Q: The target is a family 25 carbohydrate-binding domain from Pelotomaculum, and the binder is an antibody Fv, numbered sequentially along each chain.

Target: MYNQGWSDQQRGVQVKALNPQASDITVYYTGLLNKAGATQVFLHAGFGDPKHWSITEDYRMQRTPEGWKKSFNMEDHTVSFCFRDSGNNWDNNNGNNWTYRIT

Starting design: VH: EVQLVESGGGVVQPGGSLRLSCAASGFTLRSLGSHWVRQAPGKGLEWVSVIQGKEGLIYYADSVKGRFSISRDDSKNSLYLQMNSLRTEDTALYYCAKWVYFRPRGGFFGGLAIDVWGQGTTVTVSS VL: QSVLTQPPSASGTPGQRVTISCSGSSSNFGSLNVNWYQQLPGTAPKLLIYSNNNRPSGVPDRFSGSKSGTSASLAISGLQSEDEADYYCAALDSGEEYVFGGGTKLTVL

Structure prediction before any mutation:
Amino acid sequence: MYNQGWSDQQRGVQVKALNPQASDITVYYTGLLNKAGATQVFLHAGFGDPKHWSITEDYRMQRTPEGWKKSFNMEDHTVSFCFRDSGNNWDNNNGNNWTYRIT
Amino acid sequence: EVQLVESGGGVVQPGGSLRLSCAASGFTLRSLGSHWVRQAPGKGLEWVSVIQGKEGLIYYADSVKGRFSISRDDSKNSLYLQMNSLRTEDTALYYCAKWVYFRPRGGFFGGLAIDVWGQGTTVTVSS
Amino acid sequence: QSVLTQPPSASGTPGQRVTISCSGSSSNFGSLNVNWYQQLPGTAPKLLIYSNNNRPSGVPDRFSGSKSGTSASLAISGLQSEDEADYYCAALDSGEEYVFGGGTKLTVL
Repeated sequence: MYNQGWSDQQRGVQVKALNPQASDITVYYTGLLNKAGATQVFLHAGFGDPKHWSITEDYRMQRTPEGWKKSFNMEDHTVSFCFRDSGNNWDNNNGNNWTYRIT
Repeated sequence: EVQLVESGGGVVQPGGSLRLSCAASGFTLRSLGSHWVRQAPGKGLEWVSVIQGKEGLIYYADSVKGRFSISRDDSKNSLYLQMNSLRTEDTALYYCAKWVYFRPRGGFFGGLAIDVWGQGTTVTVSS
Repeated sequence: QSVLTQPPSASGTPGQRVTISCSGSSSNFGSLNVNWYQQLPGTAPKLLIYSNNNRPSGVPDRFSGSKSGTSASLAISGLQSEDEADYYCAALDSGEEYVFGGGTKLTVL
């Protein structure tokens, strides 16, 4: 089975596993901050329990023609994430974040 | 119980060097940005430097760029500031500080702010 | 890059409402979110307000923040003698760098 991922086309977020074990994933972003013209987007990620982020990373994303991307190592079986710009404005899916889980 | 404890301050002549240390407990320094912030006697707060994330991205204030070097030892959960070519204007109380992500209450708004501070270590640069 | 400007001092009597302003020198100030700190004498700063107008847990609701395109404000209602402190606005600049305003010394008369 090809590695699992998902897309939230309405909010401009896509996740792709980079290998069958999903030891690394790529997150793509074209959402609200990109549409507002952000010059830099950061992926704010929490690993483990979505309610208690034990390992937190704040990744500088790479620009693409359509928006932004970041590839990173899954430090637990679940990652929850949202986005910010360089001015501390956030796109957090109305407070729900986005979640990817390795099965 | 989160805590930051600075050490390594002292008195040094202009042109000298000092190395500041900051030990963290109750949380992992690697998770979010770790900062040095200083306050000269009777003056305001001045941001000095940050080391950010697993990748260790580093930024400096213009006033210290090229003279100061920030580093982090993840195995010791410690932050360092190597200060070289010290000047009298570097005299200050140096704080170790940490970004905190304030999670949305009710779901709509987050923010990063410095909210964990040590008590500081004093650096005096005088002849 | 960004310079945050505050009045050097402010004063009020117990029970009054006091405001402290913070303005940015750059055209991008309108897109920055402003944090506010209280520094009591001899202590480390304490966060009062994040992202313009949010109070972290444990901060009394008599502290409030607001922001327009040219200015941010910290308001303290029901002023108390223990509010005598230095107050700083701050913002995230360029994504990873932090900047503080010059600070405002609040005197409670």

How does the antibody sit?

A: Every structure and outcome here is a model's prediction, untested by experiment. The heavy chain lies against the target's strands. Heavy Arg30 forms salt bridges with target Glu57 and Glu75, heavy Lys54 with Glu75, and heavy Glu55 with Lys70. From CDR-H3, heavy Tyr101 and Leu112 rest on target Trp90. The light chain's CDR-L1 and CDR-L3 hydrogen-bond along the target stretch from Arg84 to Asn89, and also reach its Phe42 and Arg60. Each trial makes a substitution in the parent, the best design so far.

Q: Does changing light aspartate 93 to phenylalanine raise, lower or preserve predicted binding?

A: It lowers it. Light Asp93, in CDR-L3, only grazes target Ser86, and phenylalanine does the same, so the contacts don't explain the drop. The ring may simply have nothing to bury itself against. The parent stays.

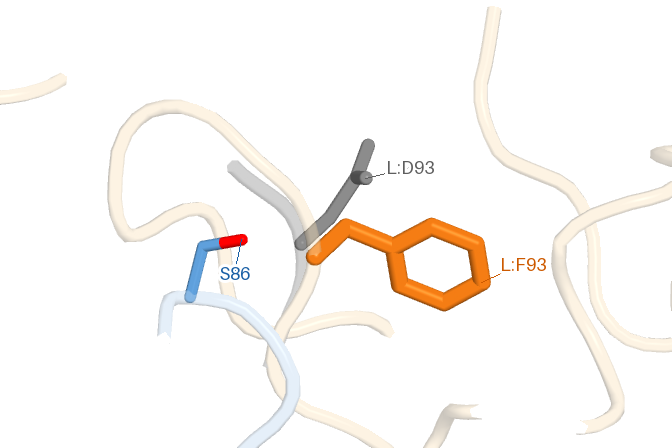
Light aspartate 93 to phenylalanine beside target Ser86, with the old side chain gray, the new one orange and the target's residues blue. The close-ups each come from a single predicted structure, whose polar contacts are dashed; the text goes by what most predictions agree on, which may be fewer bonds.

Q: Should I expect heavy leucine 112 to glutamine to boost binding?

A: No, expect a steep decline. Heavy Leu112 lies against target Arg84 and Trp90, while its backbone hydrogen-bonds to Asn88. With glutamine, the complex can no longer be placed reliably. A polar amide is probably a poor replacement for a nonpolar side chain covering a tryptophan ring.

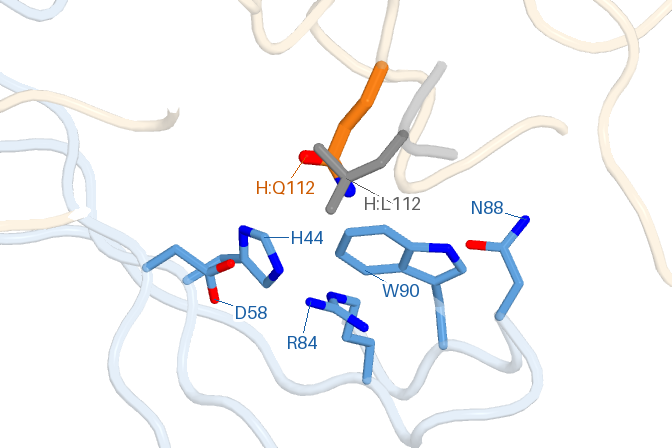
Heavy leucine 112 to glutamine, with target His44, Asp58, Arg84, Asn88 and Trp90.

Q: Briefly: heavy tyrosine 101 to glycine and predicted binding?

A: It impairs it severely. The tyrosine ring sits against target His44 and Trp90, and the glycine variant has no trustworthy docked structure. Removing the side chain presumably empties that aromatic patch and may loosen CDR-H3 as well.

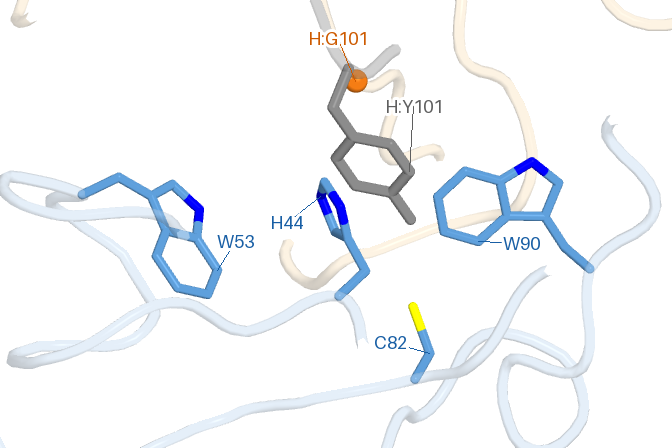
Heavy tyrosine 101 to glycine, with target His44, Trp53, Cys82 and Trp90.

Q: Is heavy glycine 107 to glutamate predicted to raise, lower or preserve binding?

A: To preserve it, roughly. Heavy Gly107, in CDR-H3, skims target loop residues Asn92, Asn94 and Gly95, and glutamate still skims Asn92 and Gly95. Elsewhere, heavy Gln52 gains a hydrogen bond to target Asp58, and the heavy Gly110 backbone gains one to Trp90, without net benefit. This edge position seems to have room to spare, but the parent keeps its glycine.

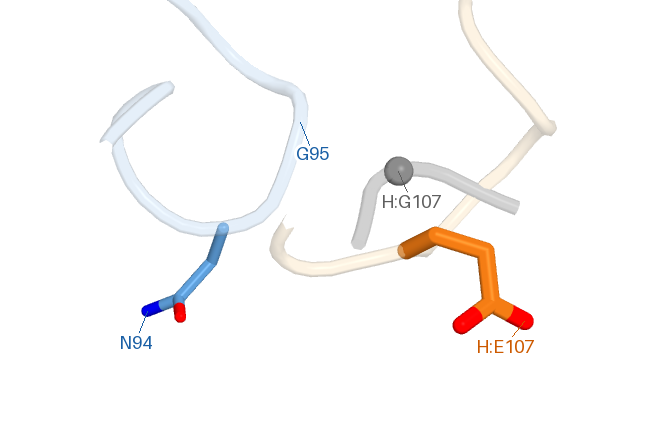
Heavy glycine 107 to glutamate, with target Asn94 and Gly95.

Q: Would you expect a boost in binding from light serine 94 to isoleucine?

A: No, a large decline is likely. Light Ser94, in CDR-L3, has only glancing contact with target Arg60 and Ser86, yet isoleucine leaves the binding arrangement uncertain. Such faint contacts don't account for that. Perhaps a branched, nonpolar side chain suits neither the loop's shape nor its polar surroundings.

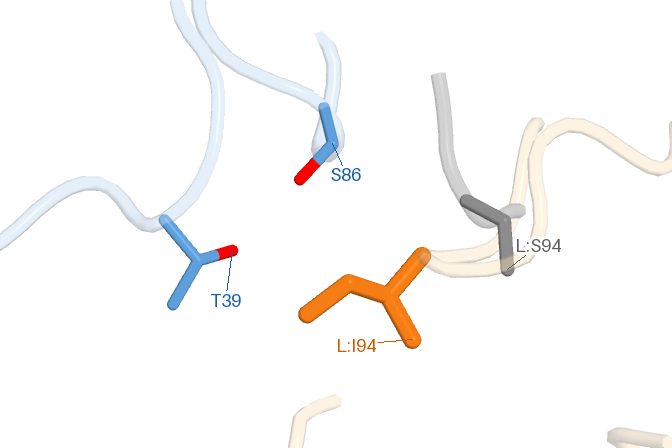
Light serine 94 to isoleucine, overlaid on the parent's pose, with target Thr39 and Ser86.

Q: In short, what does heavy arginine 30 to proline do to predicted binding?

A: It impairs it greatly. Heavy Arg30, in CDR-H1, pairs with target Glu57 and Glu75, and with proline no dependable pose emerges. Proline has no charge to offer those acids and restricts the backbone, and either could contribute.

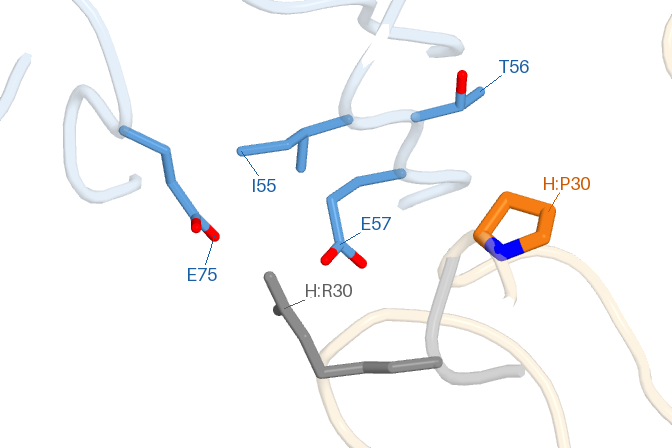
Heavy arginine 30 to proline, overlaid on the parent's pose, with target Ile55, Thr56, Glu57 and Glu75.

Q: Does predicted binding rise, fall or hold with heavy glutamate 55 to leucine?

A: It falls a long way. Heavy Glu55, in CDR-H2, makes a salt bridge with target Lys70, whereas the leucine variant cannot be docked with confidence. The likely cost is leaving that lysine facing a hydrocarbon instead of an opposite charge.

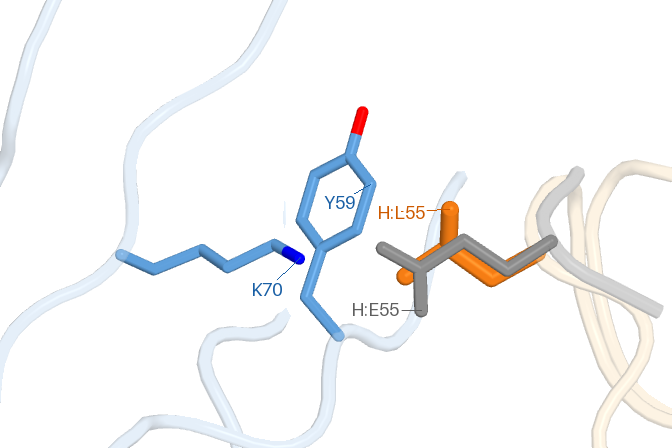
Heavy glutamate 55 to leucine, overlaid on the parent's pose, with target Tyr59 and Lys70.

Q: Is light glycine 95 to asparagine likely to boost binding?

A: No, expect a sharp decline. Light Gly95 uses its backbone to hydrogen-bond with target Arg84 and the backbone of Ser86. With asparagine, the antibody's placement becomes unclear. Glycine permits close approaches and unusual backbone angles, and this part of CDR-L3 may depend on that freedom.

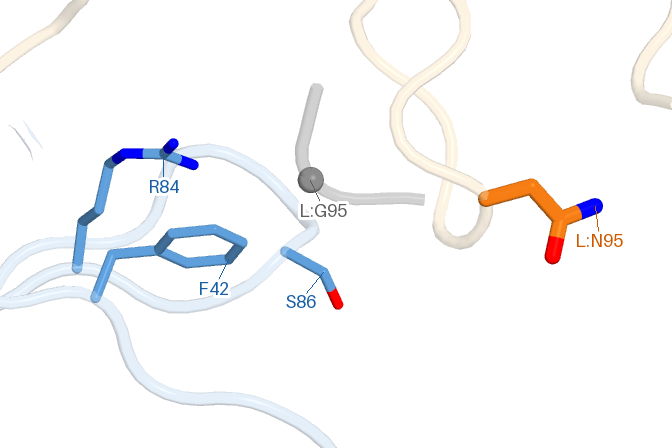
Light glycine 95 to asparagine, overlaid on the parent's pose, with target Phe42, Arg84 and Ser86.

Q: Briefly: light asparagine 33 to aspartate and modelled binding?

A: It impairs it badly. Light Asn33, in CDR-L1, hydrogen-bonds to the backbones of target Gly87 and Asn88, rests against Asn88, and also bonds to Asn89. Aspartate yields no reliable complex. It has nearly the same shape, but trades a hydrogen-bond donor for a negative charge, which probably sits poorly near backbone carbonyls.

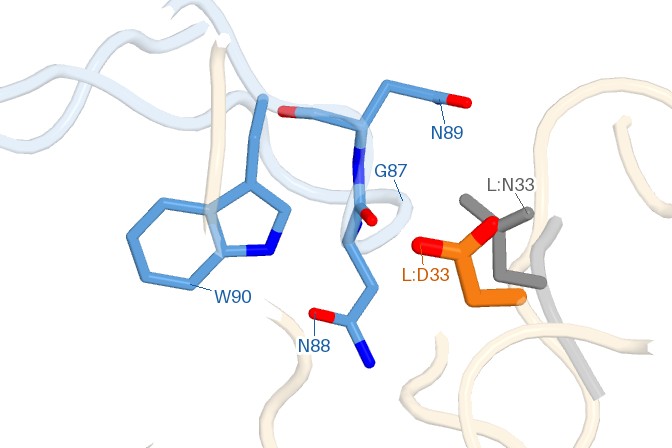
Light asparagine 33 to aspartate, overlaid on the parent's pose, with target Gly87, Asn88, Asn89 and Trp90.

Q: Does light glutamate 96 to tryptophan raise, lower or preserve computed binding?

A: It lowers it drastically. Light Glu96 lies against target Phe42 and forms a salt bridge with Arg60. Tryptophan gives no convincing pose, despite the aromatic neighbour. Its bulk may not fit, and the charge is gone too, so this trial cannot separate the causes.

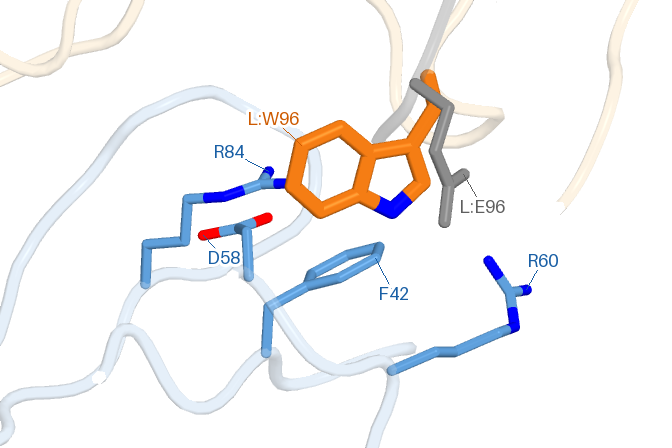
Light glutamate 96 to tryptophan, overlaid on the parent's pose, with target Phe42, Asp58, Arg60 and Arg84.

Q: Should I expect light leucine 32 to threonine to boost binding?

A: Yes, a boost is likely, and this variant becomes the parent. Both residues merely brush target Gly87. Light Asn33 actually loses one of its hydrogen bonds to the Gly87 backbone, and light Gly95 loses its bond to Ser86, so the contacts don't explain the gain. A shorter side chain may sit more comfortably beside this target loop.

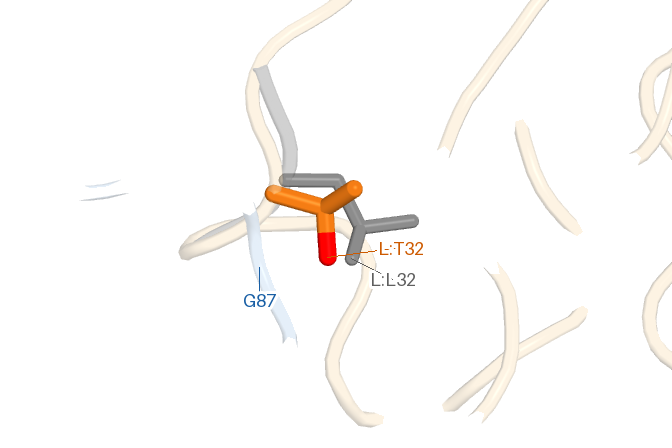
Light leucine 32 to threonine, with target Gly87.

Q: In brief, light serine 94 to asparagine and predicted binding?

A: It improves it, and the new parent carries this substitution along with light Thr32. Serine here grazes target Gln40, Arg60 and Ser86, and asparagine only Gln40 and Ser86, while light Asn33 stops resting against target Asn88. No new bond accounts for the improvement. Taken with the isoleucine result, it suggests that this position prefers a small polar residue.

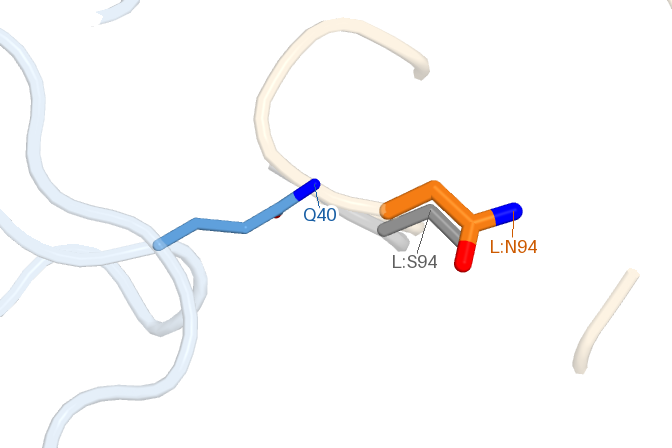
Light serine 94 to asparagine, with target Gln40.

Q: Is heavy tyrosine 101 to proline predicted to raise, lower or preserve binding?

A: To lower it. Proline keeps the contact with target His44 but not with Trp90. The heavy Gly110 backbone bond to Trp90, present in this parent, also goes, as does the salt bridge from heavy Arg30 to target Glu57. New packing of heavy Phe109 on target Cys82 and light Asn33 on Asn88 doesn't compensate. Proline probably fills part of the space that glycine leaves empty, but lacks tyrosine's reach.

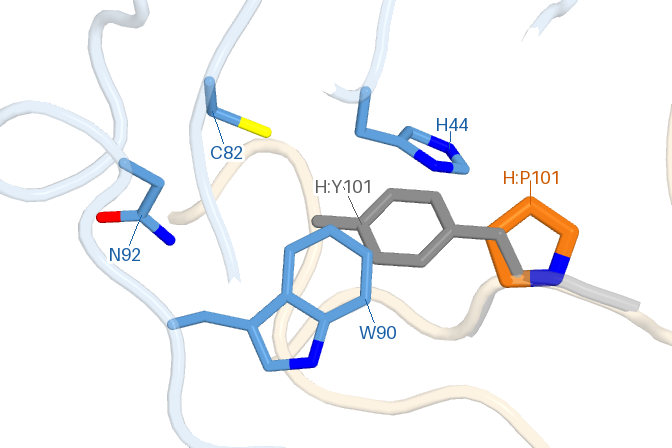
Heavy tyrosine 101 to proline, with target His44, Cys82, Trp90 and Asn92.

Q: Would you expect heavy arginine 30 to lysine to boost binding?

A: No, expect a decline. The salt bridges to target Glu57 and Glu75 give way to a faint touch on Glu57, although light Asn33 settles back against target Asn88. Positive charge alone appears insufficient. Arginine's longer reach and broad guanidinium group probably let it span both acids, as neither lysine nor proline does.

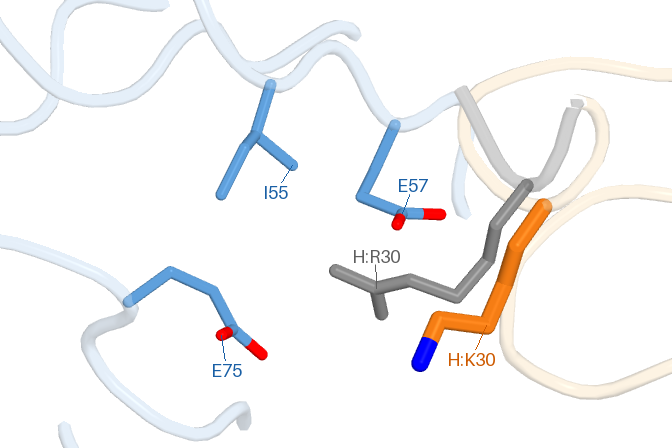
Heavy arginine 30 to lysine, with target Ile55, Glu57 and Glu75.

Q: Briefly: light leucine 92 to threonine and predicted binding?

A: It impairs it substantially. Light Leu92, in CDR-L3, rests on target Asn88. Threonine instead hydrogen-bonds to Asn88 and the Ser86 backbone, and the light Asn94 backbone gains a bond to target Arg60. However, heavy Leu112 loses its backbone bond to Asn88, and light Asn33 loses its bond to Asn89. The new polar contacts seem to come at the expense of a better arrangement supported by leucine.

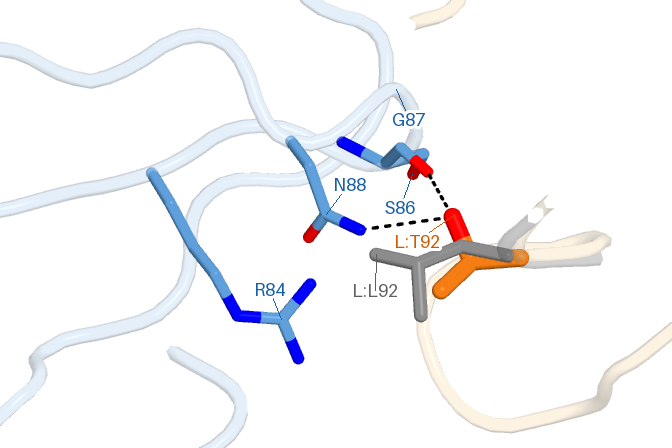
Light leucine 92 to threonine, with target Arg84, Ser86, Gly87 and Asn88.

Q: Does light threonine 32 to glutamine raise, lower or preserve predicted binding?

A: It lowers it. In the current parent, light Thr32 fits against target Gly87, while glutamine only brushes it, though light Asn33 regains its packing on target Asn88. Leucine and glutamine are both longer than threonine and both fare worse, which points to compactness more than polarity.

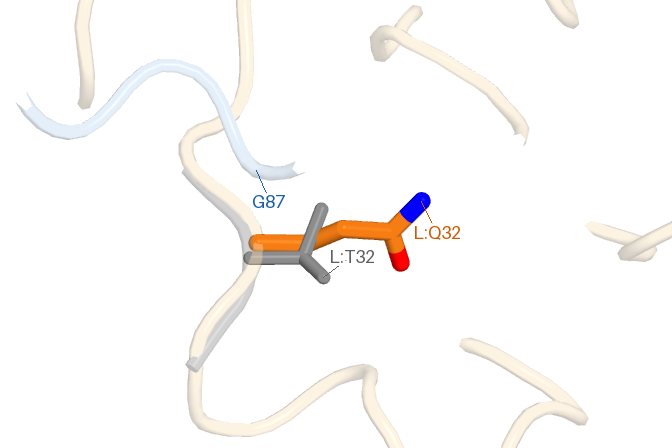
Light threonine 32 to glutamine, with target Gly87.

Q: Should I expect a boost in binding from light asparagine 33 to leucine?

A: No, expect a large decline. Leucine retains the backbone-to-backbone bond with target Gly87 and lies against Asn88, but the hydrogen bonds to Asn89 and the Asn88 backbone vanish. Added packing of heavy Ser31 on target Thr56 and heavy Arg103 on Trp53 doesn't make up for it. Together with aspartate, this suggests that the neutral amide is what matters.

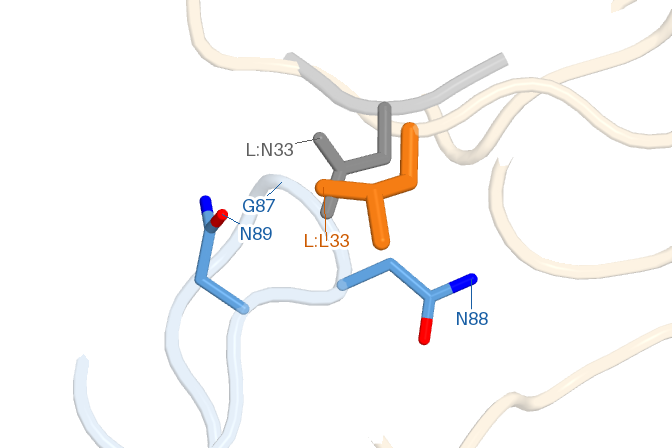
Light asparagine 33 to leucine, with target Gly87, Asn88 and Asn89.

Q: Which design comes out best overall?

A: The one combining light leucine 32 to threonine with light serine 94 to asparagine. It is predicted to bind far better than the starting design, and its interface is modelled with confidence.

Final design: VH: EVQLVESGGGVVQPGGSLRLSCAASGFTLRSLGSHWVRQAPGKGLEWVSVIQGKEGLIYYADSVKGRFSISRDDSKNSLYLQMNSLRTEDTALYYCAKWVYFRPRGGFFGGLAIDVWGQGTTVTVSS VL: QSVLTQPPSASGTPGQRVTISCSGSSSNFGSTNVNWYQQLPGTAPKLLIYSNNNRPSGVPDRFSGSKSGTSASLAISGLQSEDEADYYCAALDNGEEYVFGGGTKLTVL

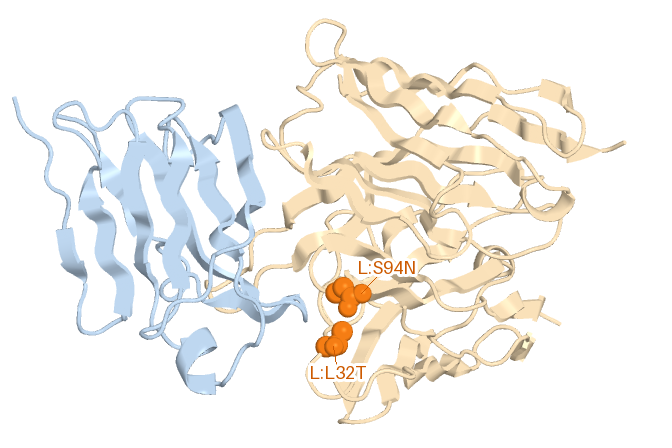
The whole final complex, with the target pale blue, the binder pale orange and the side chains that differ from the start as orange spheres.

Q: What does this target want from a binder?

A: On the heavy chain, the predictions favor an aromatic ring at 101 against target His44 and Trp90, and a nonpolar leucine at 112 against Arg84 and Trp90. They also favor matched charges: arginine at heavy 30 for target Glu57 and Glu75, and glutamate at heavy 55 for Lys70.

On the light chain, they favor asparagine at 33 for hydrogen bonding, leucine at 92 over target Asn88, and glycine at 95 beside Arg84. Glutamate is preferred to tryptophan at light 96, although in the final design it keeps only its Phe42 contact and not the salt bridge. The predicted gains come at the edge of the interface, from compact polar residues: threonine at light 32 and asparagine at light 94.

The predictions argue against large nonpolar side chains at light 93, 94 and 96, against stripping the cover from target Trp90, and against assuming that lookalikes such as lysine for arginine or aspartate for asparagine will serve. They also discourage adding hydrogen bonds at the cost of those already made with target Asn88 and Asn89.